# Redesigning a nanobody against a bacterial spore protein

Our target was the H-type small acid-soluble spore protein from Bacillaceae.

Target sequence: MSQYKKVSTCCGSTIKEDKTCDCPCQLIIALFNLLYRVDAGVTRVLYNGRPVGLHGAVDYEDGGTATVKFTENGIEQTIIVDSANDNVLYSFENVTKIEVTCVGDTCVGSVGVNGMTEPCR

Starting nanobody, numbered sequentially: EVKLVESGGGLVQPGGSLRLSCAASGRKIKFYDMGWYRQTPGKQRDLVAGITNVGIPTYGDSVKGRFTISRDNTKNTVYLQMNSLKPEDTAVYYCAALRHFPGDPDEEEYWGQGTQVTVSS

Predicted starting complex, target first:
């Protein structure tokens, strides 16, 4: 599938001069879950790659307290889920890494993605 | 552990309809891919319809357009609406809950005991 149209239909085809690209980062409707099962005291990497915007929710299923860290623009953004706080919405741009660390009992859950955005630059 | 109990099977005339239900307990199905499989004597179980943990359905060629899979995570239940039934649809129908954690060689796989569907004049 041609991708140039998706990024280019805003920035490439209609913007003729050097001005701030007002085109939103291309949103791709992506529905998937990054499932995790992480033993207590362990850190598991769920994503490590190119910068990508990720928007969705972190879900707790079972176990101890899961600390989910998103590296957004090189800075860690932390979401904590447990039985009392079992669904936490997030919206981060330029994510290069997702890590889950578990405390207590084996943590099971997911990092759900409802939308993805490509970096504008 | 996930326990799955199918219901809604029975005897129906060709061209008729049935709705199968799969009630799950033990764990929330929101974290599982769910599926309906069917088996005739002497054969392996065949995929009839699947639905991912984010709600994306898939159908076997022989049932596409006639069957609809759905899930209701709040009731922890998966459904199979079967329309325009044919004698070839006669089988035991099994519900399955499936889950794979990335980087983990083990898969979770749970099955119900099945419900008989008979399509006969």

All structures and outcomes here are computed predictions, and real binding may differ.

## 1. F31D+V54W

We began with F31D+V54W, which underperformed the starting design by a wide margin in silico. The binder's F31, in CDR1, had rested against target D59 and E61, and its V54, in CDR2, against L31 and F32. The mutant could not be placed reliably. Aspartate may have been repelled by its acidic neighbours, or tryptophan may have been too bulky.

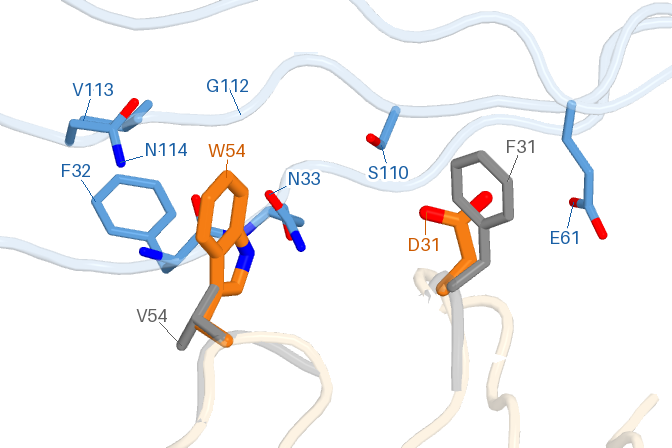
F31D+V54W laid onto the earlier pose, with old side chains gray, new ones orange and target residues, including F32 and E61, blue. Only one of the repeated predictions is pictured each time, with dashes for its possible hydrogen bonds; the text follows the consensus of the predictions, so the two can differ.

## 2. V54S

V54S left predicted binding about unchanged, so the starting design remained the running best. Serine still touched target L31 and F32 and added a hydrogen bond to the L31 backbone, perhaps offsetting its smaller hydrophobic surface.

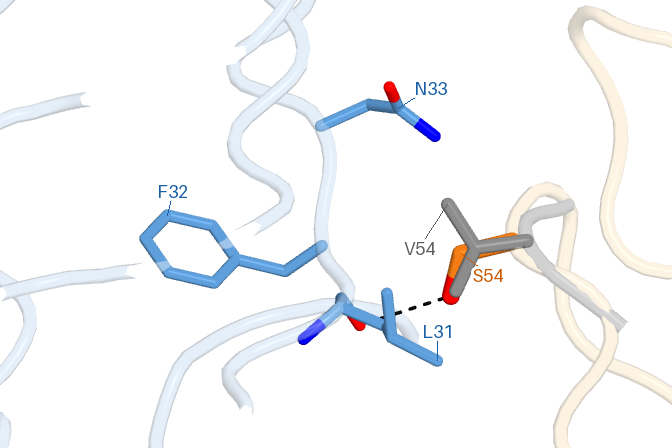
V54S near target L31, F32 and N33, with the old binder laid onto the new pose.

## 3. N53P+R99S

N53P+R99S was predicted to bind far more weakly. In CDR2, N53 had hydrogen-bonded to target N33, while R99, in CDR3, had lain against target L35 and formed a salt bridge with E61. No convincing pose remained. Proline lacks asparagine's amide, and serine lacks arginine's reach and charge, so either loss could have mattered.

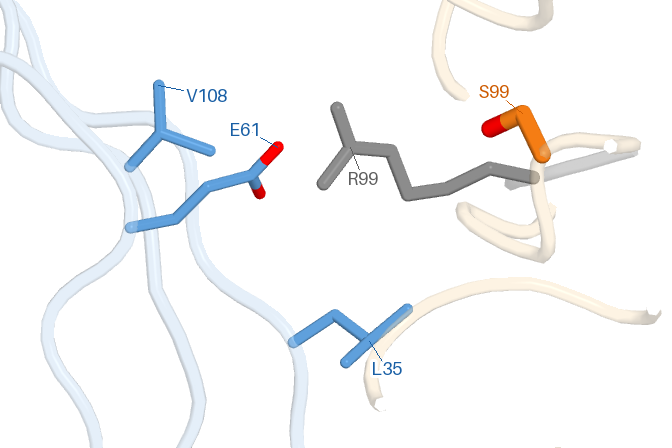
R99S near target L35, E61 and V108.

## 4. Y32N

Next came a single CDR1 substitution, Y32N, which underperformed badly in silico. The tyrosine had only grazed target E61, yet without it the binder had no dependable placement. So slight a contact doesn't explain this, though the ring may have supported the binder's own loops.

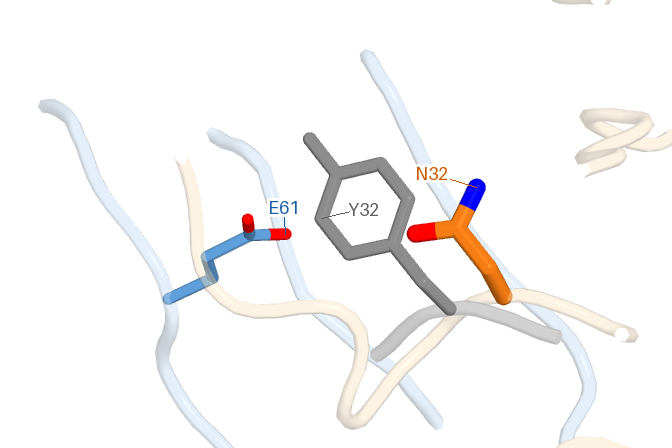
Y32N near target E61.

## 5. Y32K+R99N

Much weaker binding was also predicted for Y32K+R99N. Lysine might seem a good partner for target E61, but the pose was again uncertain. The mutant lacked both the tyrosine ring and the arginine that had bridged to E61, and we could not separate their effects.

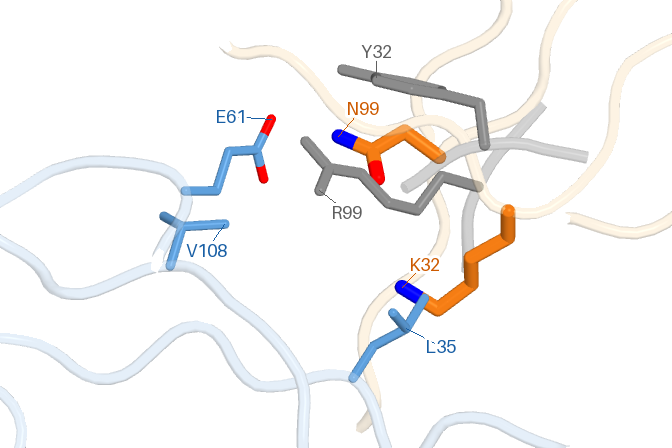
Y32K+R99N laid onto the earlier pose, near target L35, E61 and V108.

## 6. G55N+D104E

G55N+D104E outperformed the starting design in silico and became the running best. Position 55, in CDR2, had no consistent target contact before or after. In CDR3, glutamate kept the salt bridge that aspartate had made with target R37. Its extra methylene may have eased that pairing, but neither substitution was tested alone.

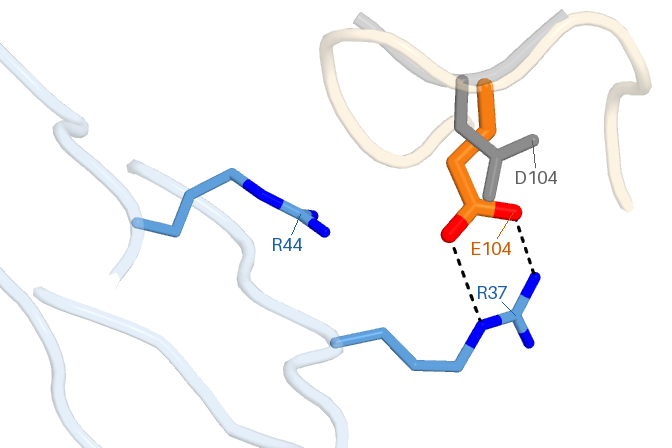
D104E near target R37 and R44.

## 7. R99I+F101L

With R99I+F101L, the nanobody was predicted to bind much more weakly than the running best. The ring of F101, in CDR3, had nestled among target L35, Y36, R37 and V108. Leucine offers less surface, and isoleucine cannot replace the salt bridge from binder R99 to target E61. Either could explain why no trustworthy pose emerged.

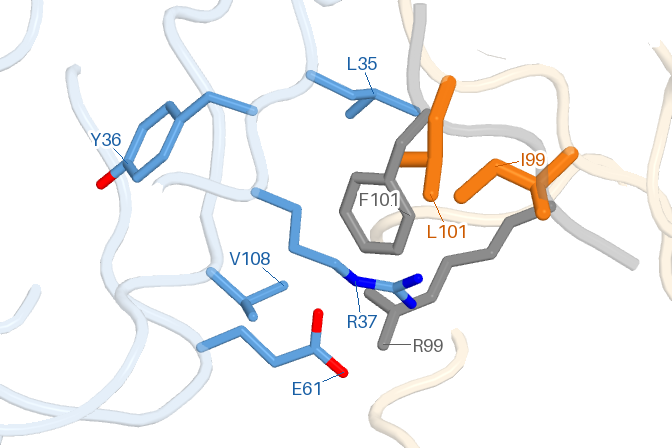
R99I+F101L near target L35, Y36, R37, E61 and V108.

## 8. H100R+E107P

Tighter binding was predicted for H100R+E107P, and both CDR3 substitutions were carried forward. Arginine, like histidine, merely brushed target L35, and neither residue at 107 made a lasting contact. These contacts leave the gain unexplained, although proline might have stiffened the loop in a useful shape.

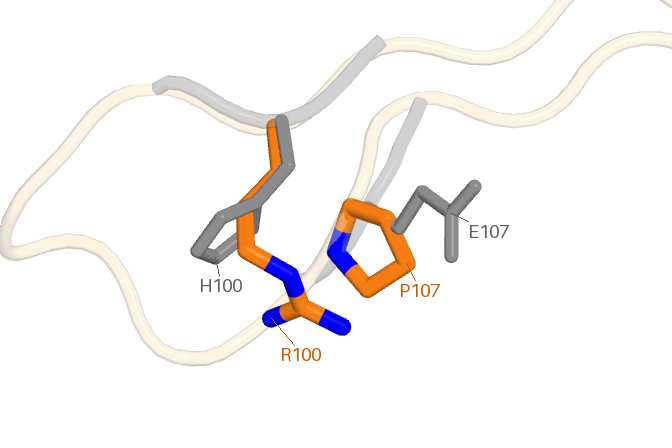
H100R+E107P, with no target residue close enough to draw.

## 9. V54L

V54L underperformed the running best in silico. Leucine kept valine's contacts with target L31 and F32 and also reached N33, but binder F31 lost a contact it had by then gained with target S110. Since the smaller serine had been tolerated, extra bulk may have nudged the binder out of place.

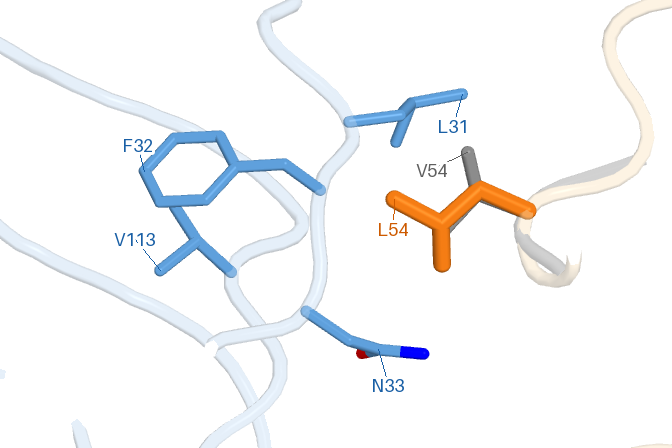
V54L near target L31, F32, N33 and V113.

## 10. F31N+E108W

For F31N+E108W, predicted binding was far weaker. Binder F31 had covered target D59, E61 and S110, and E108, in CDR3, had supplied a second salt bridge to target R37. The mutant had no reliable pose, plausibly because it gave up the ring, the charge or both.

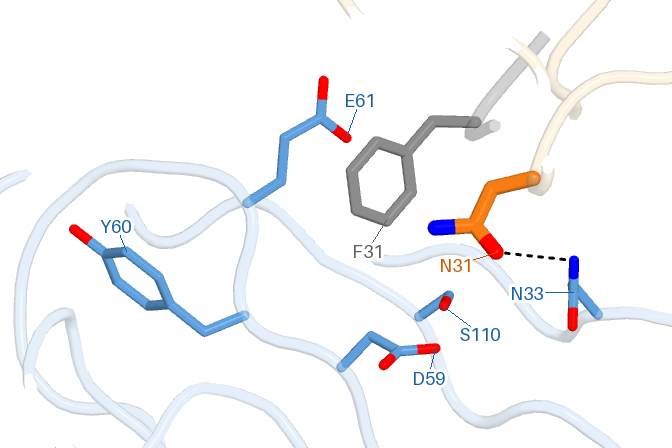
F31N near target D59, E61 and S110.

## 11. N53H

The N53H mutant was predicted to bind more weakly. Histidine still lay against target N33, with its hydrogen bond now going to that residue's backbone. Asparagine's compact amide may simply have fitted this spot better than a ring.

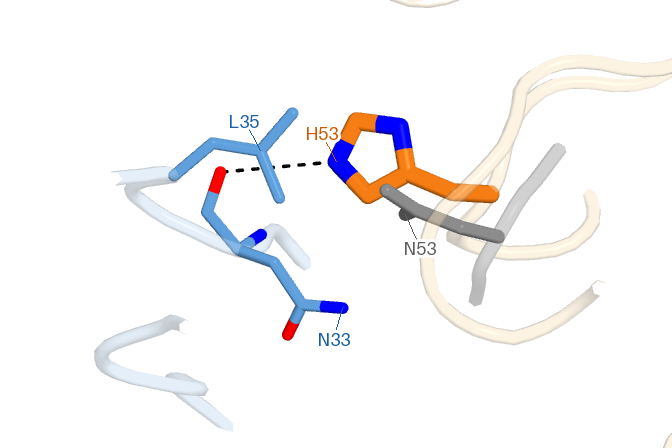
N53H near target N33 and L35.

## 12. P102V

P102V, in CDR3, outperformed the running best in silico and replaced it. Proline had simply leaned on target L35. Valine packed against L34 and L46, while its backbone hydrogen-bonded to R44 and to the backbone of L35.

Why might that help? Proline has no backbone NH to donate. Valine restores one and favors an extended shape, which probably let the loop pair with the target's strand.

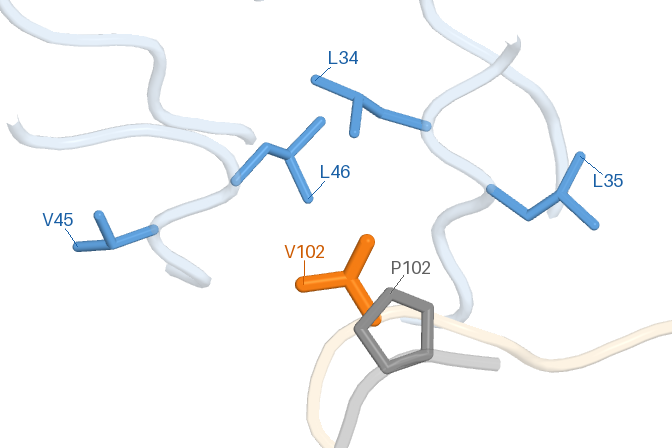
P102V near target L34, L35, V45 and L46.

## 13. V54L+R99K

V54L+R99K underperformed heavily in silico. Leucine again reached target N33, and lysine preserved arginine's contacts with L35 and E61. The losses lay elsewhere: binder R27, in CDR1, lost its salt bridge to target E61, and binder N53 stopped packing against N33. Leucine had already hurt on its own, so lysine's share was unclear.

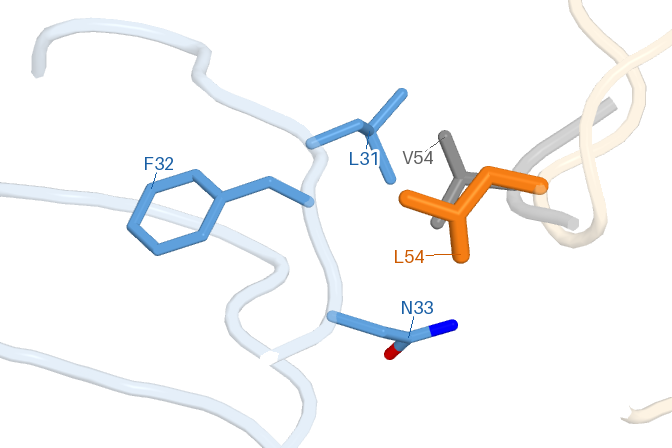
V54L near target L31, F32 and N33.

## 14. F31K+V102W

F31K+V102W was predicted to bind far more weakly. Lysine traded the ring's packing for a salt bridge with target D59, hydrogen bonds to N33 and S110, and contact with L35. Tryptophan kept the L35 backbone bond and L46 contact and bonded to the V45 backbone, but let go of L34 and R44.

Meanwhile, binder R27 lost its bridge to target D62, and binder N53 its packing against N33. The new contacts apparently did not repay what they displaced.

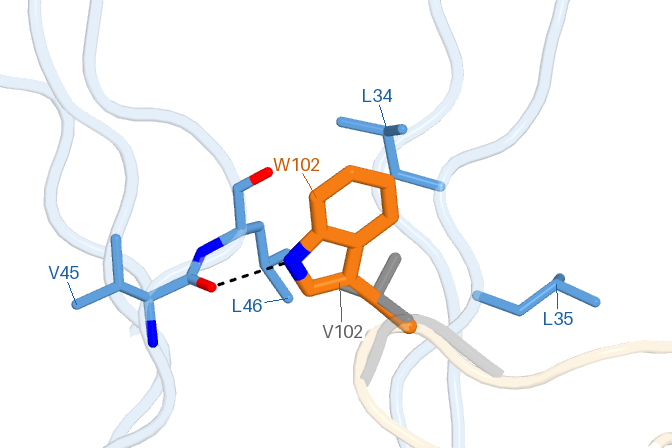
V102W near target L34, L35, V45 and L46.

## 15. F31I+E104H

In silico, F31I+E104H underperformed the running best. Isoleucine touched target L35 instead of D59, E61 and S110. Histidine hydrogen-bonded to target R44 and the R37 backbone, but the salt bridges to R37 from binder positions 104 and 108 both vanished. Either the shifted packing or the lost charge pairing could have been responsible.

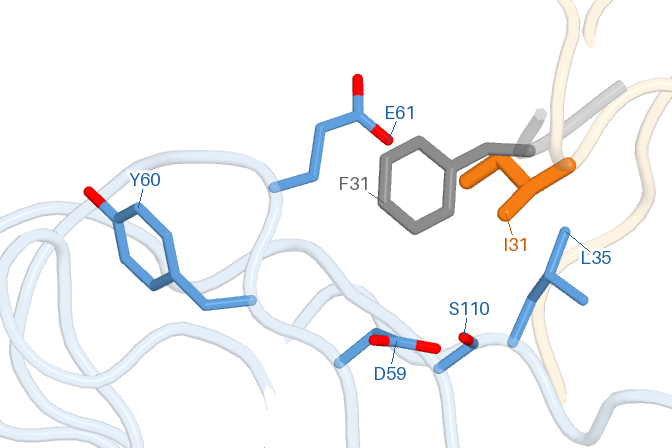
F31I near target L35, D59, E61 and S110.

## 16. L98Y+R100K

L98Y+R100K, both in CDR3, roughly matched the running best in silico and was not adopted. Neither residue at 98 engaged the target consistently, and lysine skimmed target L35 just as arginine had, which fits the lack of change.

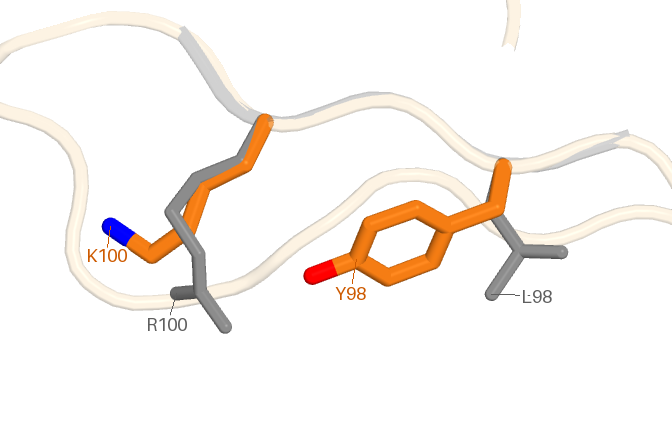
L98Y+R100K, with no target residue close enough to draw.

## What this target wants from a binder

The overall best design carried G55N+H100R+P102V+D104E+E107P: EVKLVESGGGLVQPGGSLRLSCAASGRKIKFYDMGWYRQTPGKQRDLVAGITNVNIPTYGDSVKGRFTISRDNTKNTVYLQMNSLKPEDTAVYYCAALRRFVGEPDPEEYWGQGTQVTVSS

It was predicted to bind far more tightly than the starting nanobody, with moderate confidence in the modelled interface.

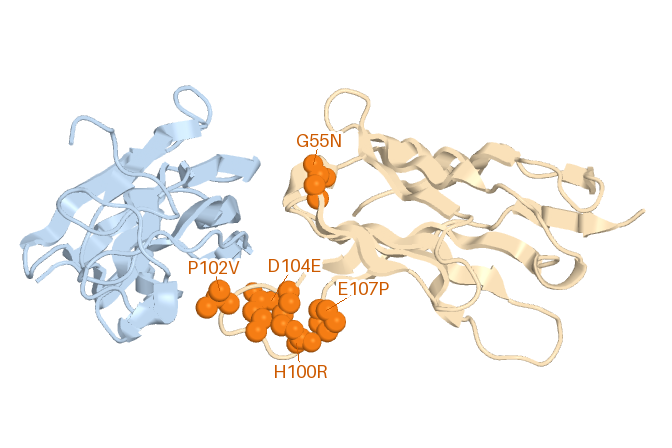
The final complex, with the target pale blue, the binder pale orange and side chains that differ from the start as orange spheres.

So what did the predictions favor on this site, made mostly of strands? In CDR3, they favored an aromatic F101 against target L35, Y36, R37 and V108, followed by a compact hydrophobic residue able to pair with the L35 backbone. P102V was the only gain traced to a single substitution.

They also favored complementary charges: binder R27, K30 and R99 facing the acidic patch of D59, E61 and D62, and binder E104 and E108 facing target R37. The best design kept aromatic rings at 31 and 32, asparagine at 53 and a small side chain at 54.

The predictions argued against bulk at 54, histidine at 53, proline at 102 and losing Y32. Every mutant that replaced F31 or R99 also underperformed in silico, although each carried a second substitution. Above all, they discouraged adding contacts at the expense of those the binder already made.